Biochemist: The target is the damage-inducible protein DinB from the Bacteroidota/Chlorobiota group, and the binder is an 87-residue minibinder.

Target sequence: MEKQLFIASRVREVLLNGHWIANTNYQEQLADISWEQAILKINNLNTIATLTYHINYYLKGLLAAFETGKLEINDKYSFDLPEITSKTDWDELRHDFIRNAERFADKIEQFDTEIFSQPFFDEKYGSYLRNMEGVIEHSYYHLGQIVLIKKIITQ

Starting binder: GKVDFSKMSAEELVEFISDLLGFDFSNKQLLLLVDKKEAKEKFGDKSNNELMDLAIELKEKLDDGELDEIEAASIAKKLAYVIVSRN

How do they sit together?

Structural biologist: The binder's loop from G22 to F25 runs along target T68, G69 and K70. Its second helix lays L32 and L33 against the target's F111 to I115 stretch, while its fifth helix faces target A64 to T68. All structures and binding outcomes here are computed, and none has been measured.

Biochemist: Binder L33 rests on target F111 and I115, with its backbone hydrogen-bonded to K107. Does L33->R leave binding unchanged?

Structural biologist: No, predicted binding drops sharply. No reliable bound arrangement emerges, probably because this greasy patch cannot accommodate a charge.

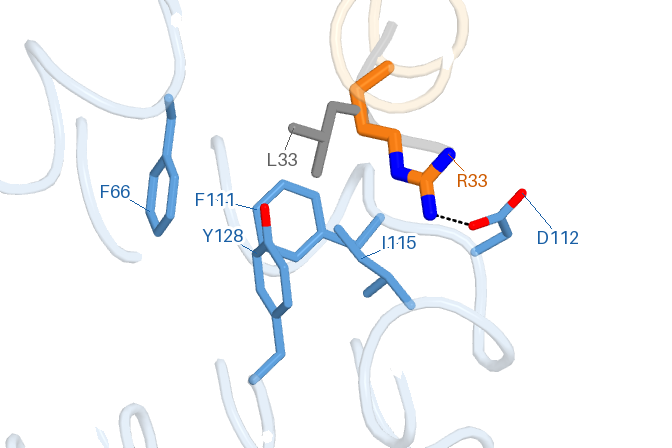
L33->R near target F111 and I115, with the old side chain gray, the new one orange and target residues blue. The close-ups each come from a single predicted structure, whose polar contacts are dashed; the text follows the consensus of the predictions, so the two can differ.

Biochemist: Binder D24 touches target G69 and makes a backbone hydrogen bond with T68. Explain whether D24->N gains or loses affinity compared with the reference, our best design so far.

Structural biologist: It loses predicted affinity. Asparagine keeps both contacts, but binder F25 comes off T68. The negative charge may help position the loop near target K70.

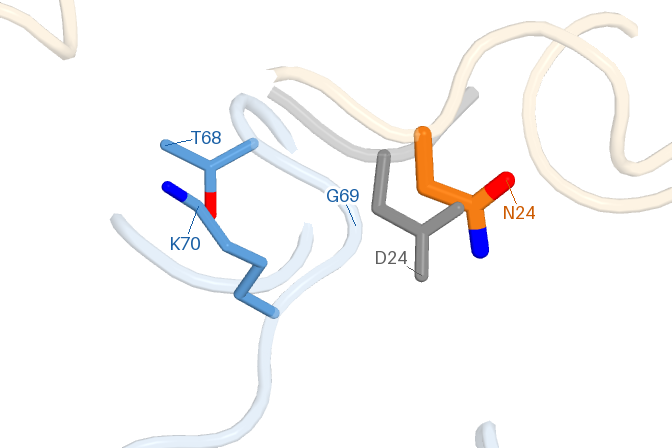
D24->N with target T68, G69 and K70.

Biochemist: Binder F25 leans on target T68. With F25->I, is binding tightened or loosened?

Structural biologist: Loosened, by the look of the prediction. Isoleucine finds no lasting contact, and binder E69 also leaves T68. The shorter, branched side chain seems to lack the ring's reach.

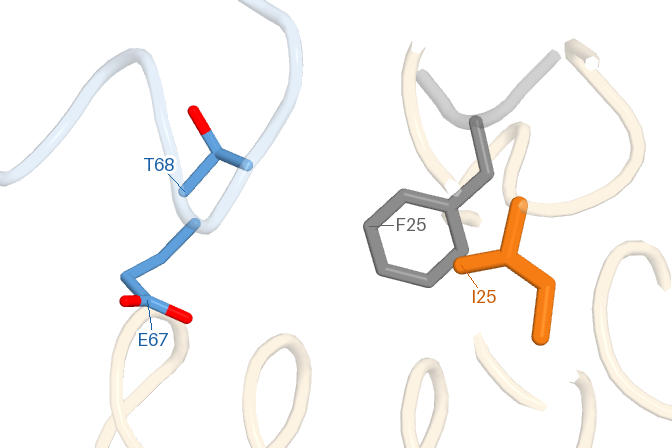
F25->I with target E67 and T68.

Biochemist: Binder K36, in the third helix, forms a salt bridge with target D112. In which direction does K36->R push binding?

Structural biologist: Downward, in the model. The bridge survives, but binder L33 loses its backbone bond to target K107. Arginine's bulkier tip may shift the neighboring segment.

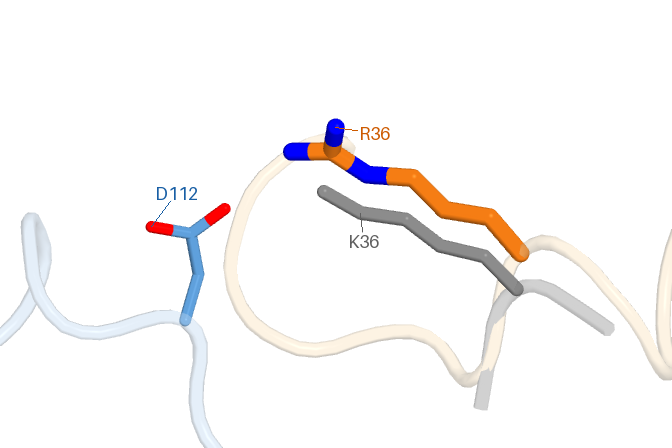
K36->R with target D112.

Biochemist: Binder A73, in the fifth helix, sits against target E67 and T68. Does A73->G leave binding unchanged?

Structural biologist: No, predicted binding goes up, making this the reference. Glycine only grazes E67, while binder I70 trades E67 for target L63. Although glycine usually destabilizes helices, removing the methyl may let this one settle more snugly.

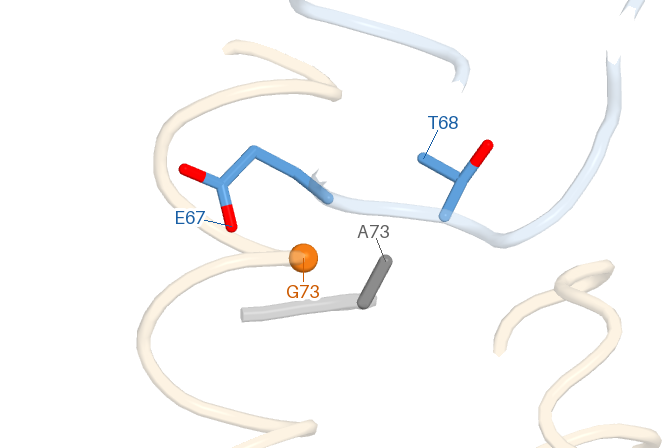
A73->G with target E67 and T68.

Biochemist: Binder I70 now nestles against target L63, A64 and R103. Does the I70->E variant gain or lose affinity?

Structural biologist: It loses a great deal of predicted affinity. Glutamate forms a salt bridge with R103, but also lies against L63, A64 and acidic E67. Burying a charge there probably costs more than the bridge repays.

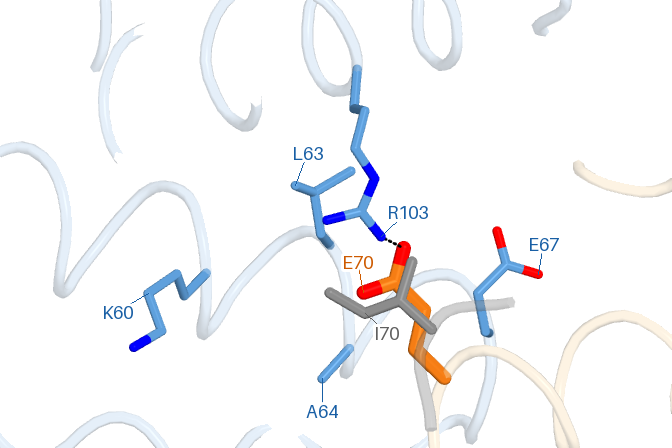
I70->E with target L63, A64, E67 and R103.

Biochemist: Binder E69 touches target T68 and forms a salt bridge with K70. Does E69->V tighten or loosen binding?

Structural biologist: It tightens predicted binding and becomes the reference. Valine just brushes A64 and T68, and binder D24 now meets K70. Perhaps the bridge was worth little, and a compact nonpolar group is easier to shield from water.

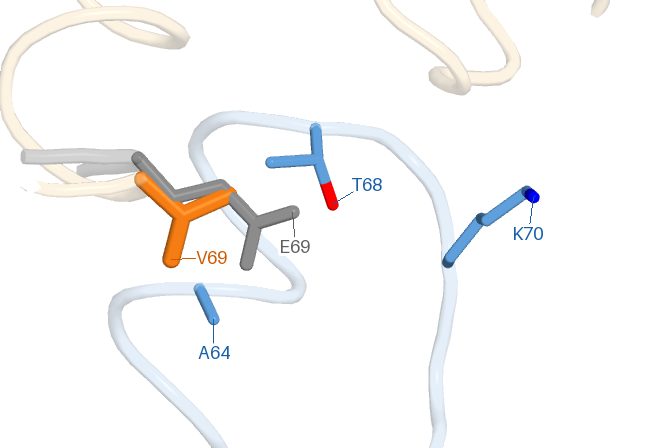
E69->V with target A64, T68 and K70.

Biochemist: Binder Q29, in the second helix, contacts target I115 and hydrogen-bonds to Q118. Which way does Q29->L push binding?

Structural biologist: Downward, as computed. Leucine touches both residues but cannot make the hydrogen bond, and binder L32 loses target E114. This spot seems to prefer a polar tip.

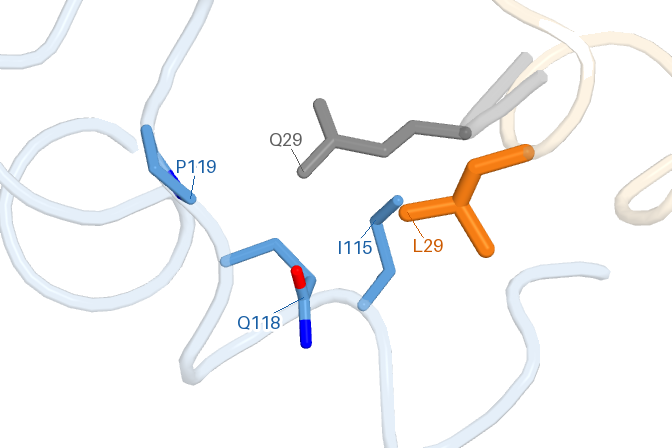
Q29->L with target I115, Q118 and P119.

Biochemist: Binder K77 bonds to the target's F66 backbone and pairs with E67, but lies close to positively charged K107. Does K77->Q leave binding unchanged?

Structural biologist: No, modelled binding rises, and this is the new reference. Glutamine keeps the F66 bond and hydrogen-bonds to K107, so relieving repulsion plausibly outweighs the lost salt bridge. Elsewhere, binder K28 reaches target I115 and Q118, and binder Q29 leaves Q118 and bonds to the A65 backbone.

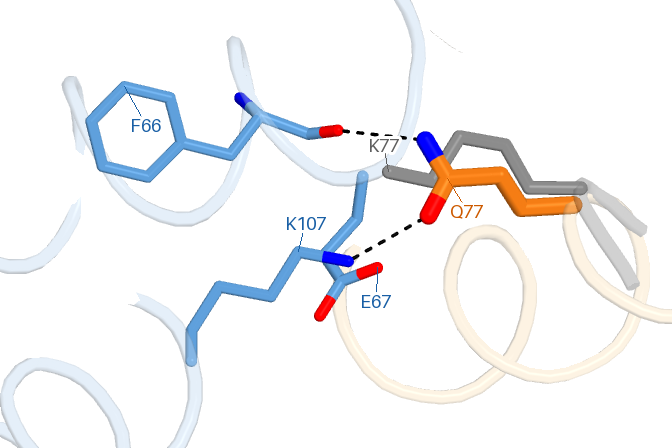
K77->Q with target F66, E67 and K107.

Biochemist: Binder Q29 now bonds to the backbone of target A65, F66 and G69. Explain whether Q29->R gains or loses affinity.

Structural biologist: Neither; predicted affinity is conserved, so Q29 stays. Arginine lies on target Q118 and P119 instead, and binder K28 loses its contacts. Binder L30 and L33 pick up target G69 and Y128, respectively, which may compensate.

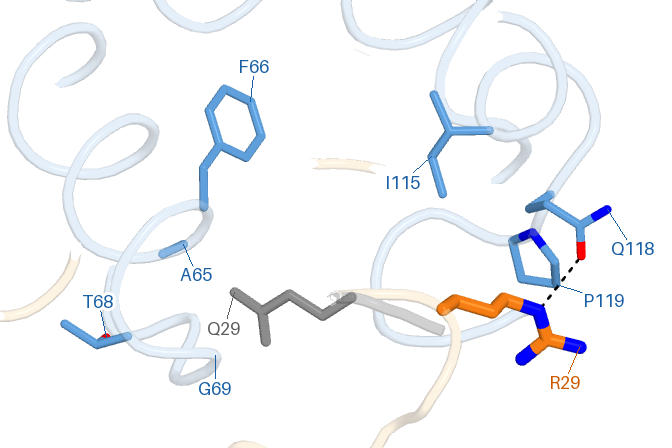
Q29->R with target A65, F66, G69, Q118 and P119.

Biochemist: Binder K28 rests on target I115 and Q118. With K28->E, is binding tightened or loosened?

Structural biologist: Seemingly neither, in the model, and the reference stands. Glutamate retains only Q118. Tolerance of a reversed charge suggests this side chain contributes little.

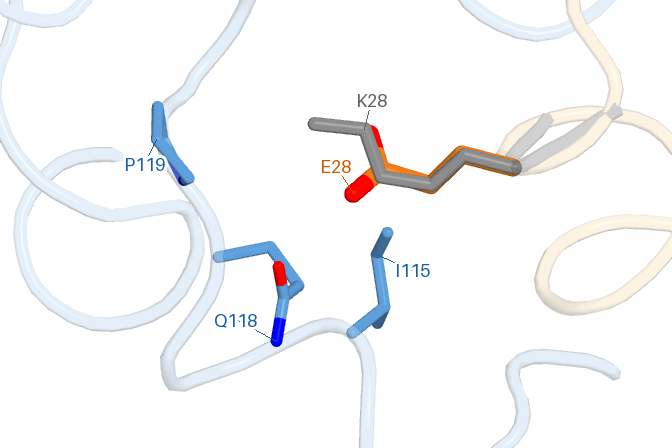
K28->E with target I115, Q118 and P119.

Biochemist: Binder G22 hydrogen-bonds through its backbone to target K70. Where does G22->A push binding?

Structural biologist: Nowhere; predicted binding stays put, and glycine remains. Alanine makes the same bond, which needs no side chain, though binder Q29 lets go of target A65.

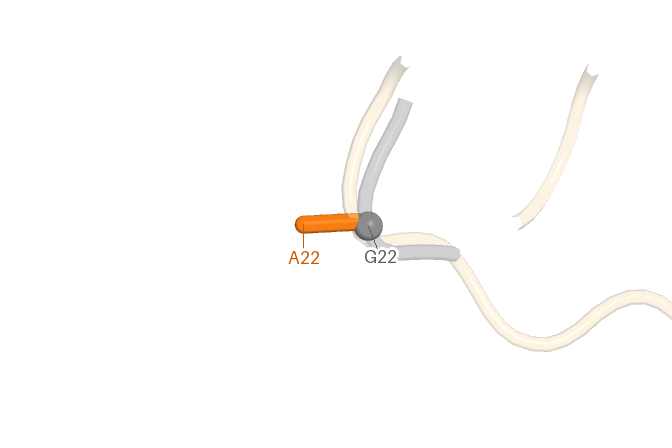
Close-up of G22->A, with no target residue near enough to be drawn.

Biochemist: Binder L33 sits on target F66, F111 and I115. In the following loop, V34 skims target K107 and Q110, and D35 touches Q110. Do L33->M, V34->A and D35->N together leave binding unchanged?

Structural biologist: No, predicted binding goes up, and all three enter the reference. Methionine extends to target Y128, while the loop contacts persist. Binder K28 loses I115, and Q29 loses G69. Fuller packing or a smaller, uncharged loop could help, but this variant cannot separate them.

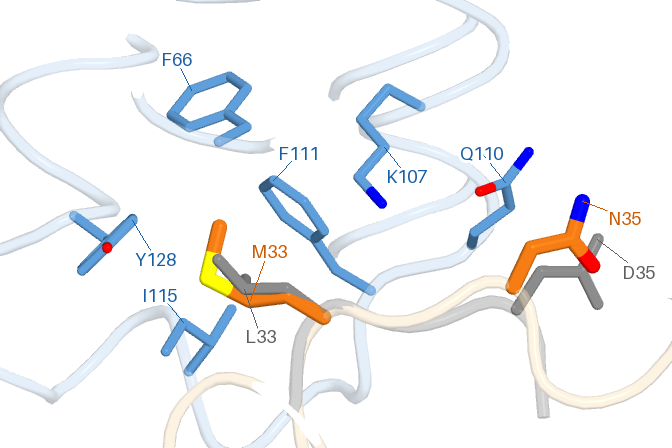
L33->M and D35->N with target F66, Q110, F111, I115 and Y128.

Biochemist: Binder A34 only skims target K107 and Q110. Does the A34->E variant gain or lose affinity?

Structural biologist: It loses predicted affinity. Glutamate makes the same faint contacts, with no salt bridge to K107. The contacts don't explain the decline.

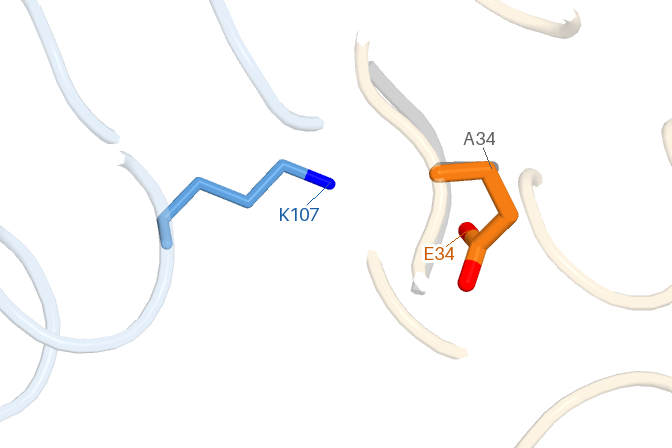
A34->E with target K107.

Biochemist: Binder F23 lies against target T68. Does F23->L tighten or loosen binding?

Structural biologist: The prediction is looser binding. Leucine still touches T68, and binder I70 and S74 now meet target E67. The aromatic ring may seat the loop and fifth helix better.

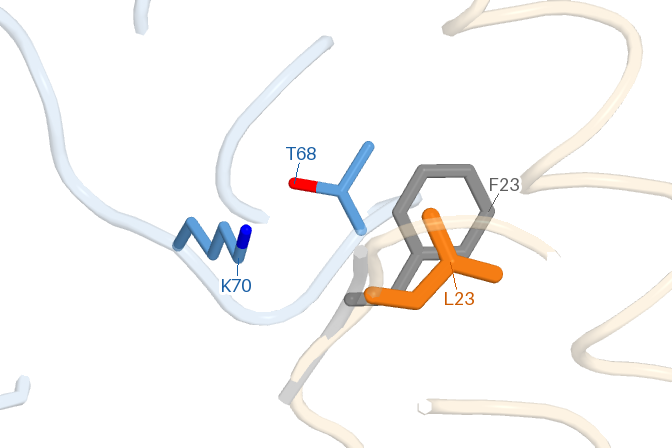
F23->L with target T68 and K70.

Biochemist: Binder M33 covers target F66, F111, I115 and Y128. In which direction does M33->L push binding?

Structural biologist: Predicted binding holds level, so methionine stays. Leucine gives up only Y128. That suggests the earlier joint gain owed more to V34->A, D35->N or both than to methionine.

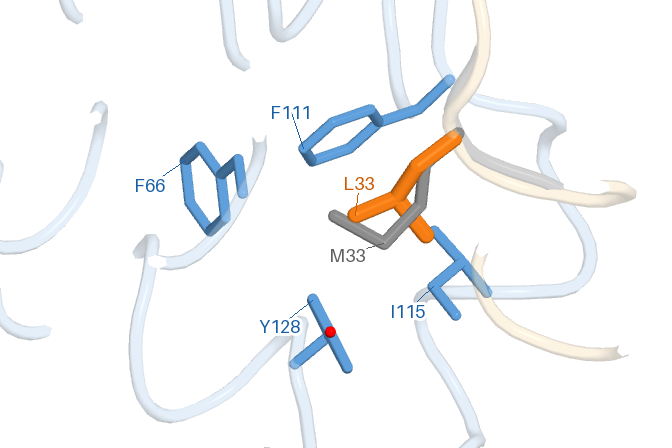
M33->L with target F66, F111, I115 and Y128.

Biochemist: Binder V69 makes only glancing contact with target T68. Does V69->I leave binding unchanged?

Structural biologist: Yes, essentially unchanged in the model, and valine is kept. Isoleucine brushes A64 and T68, so its extra carbon apparently finds little to grip.

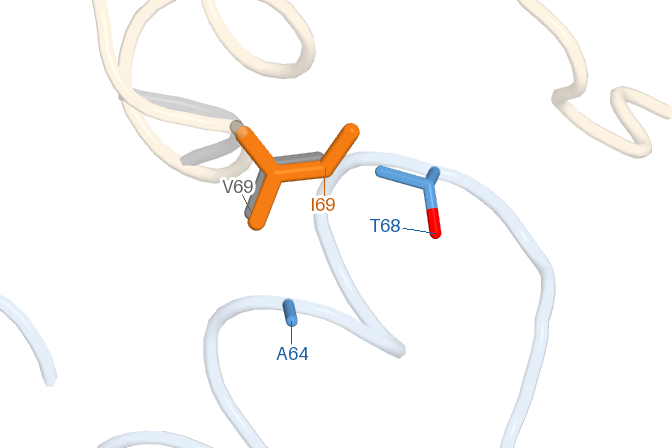
V69->I with target A64 and T68.

Biochemist: Binder F23 rests on target T68, while binder K28 and V69 graze Q118 and T68, respectively. Explain whether combining F23->K, K28->P and V69->M gains or loses affinity.

Structural biologist: Predicted affinity falls steeply, and the binder docks differently. Lysine pairs with target E67, while proline and methionine make no stable contact. Losing the ring or putting proline in a helix could be responsible, but no single mutation can be blamed.

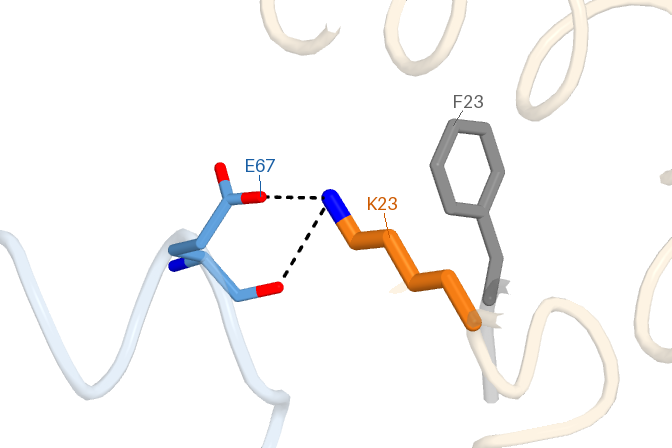
F23->K with target E67, the old binder superimposed on the new pose.

Biochemist: Which design comes out best overall?

Structural biologist: The one carrying L33->M, V34->A, D35->N, E69->V, A73->G and K77->Q. It is predicted to bind far better than the start, with a confidently modelled interface.

Final binder: GKVDFSKMSAEELVEFISDLLGFDFSNKQLLLMANKKEAKEKFGDKSNNELMDLAIELKEKLDDGELDVIEAGSIAQKLAYVIVSRN

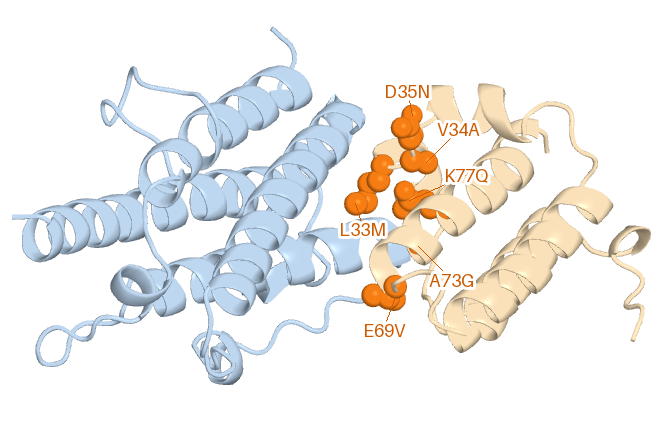
The final complex, with the target pale blue, the binder pale orange and side chains that differ from the start as orange spheres.

Biochemist: So what does this target want from a binder?

Structural biologist: The predictions favor hydrophobic anchors: leucine or methionine at binder 33 against target F66, F111 and I115, and isoleucine at 70 against L63 and A64. Around target T68, they favor phenylalanines at binder 23 and 25, aspartate at 24, valine or isoleucine at 69 and glycine at 73.

Backbone hydrogen bonds from binder 22, 24, 32 and 33 help hold the arrangement, and binder E71 pairs with target R99. The preferred polar partners are lysine at 36 for target D112 and glutamine at 77 beside K107. Binder 29 does best with a polar tip, and alanine at 34 with asparagine at 35 is favored as a pair.

The predictions argue most strongly against charging either anchor, even when a salt bridge is on offer. They also discourage shrinking the rings, placing glutamate at 34, and facing target K107 with another lysine at 77.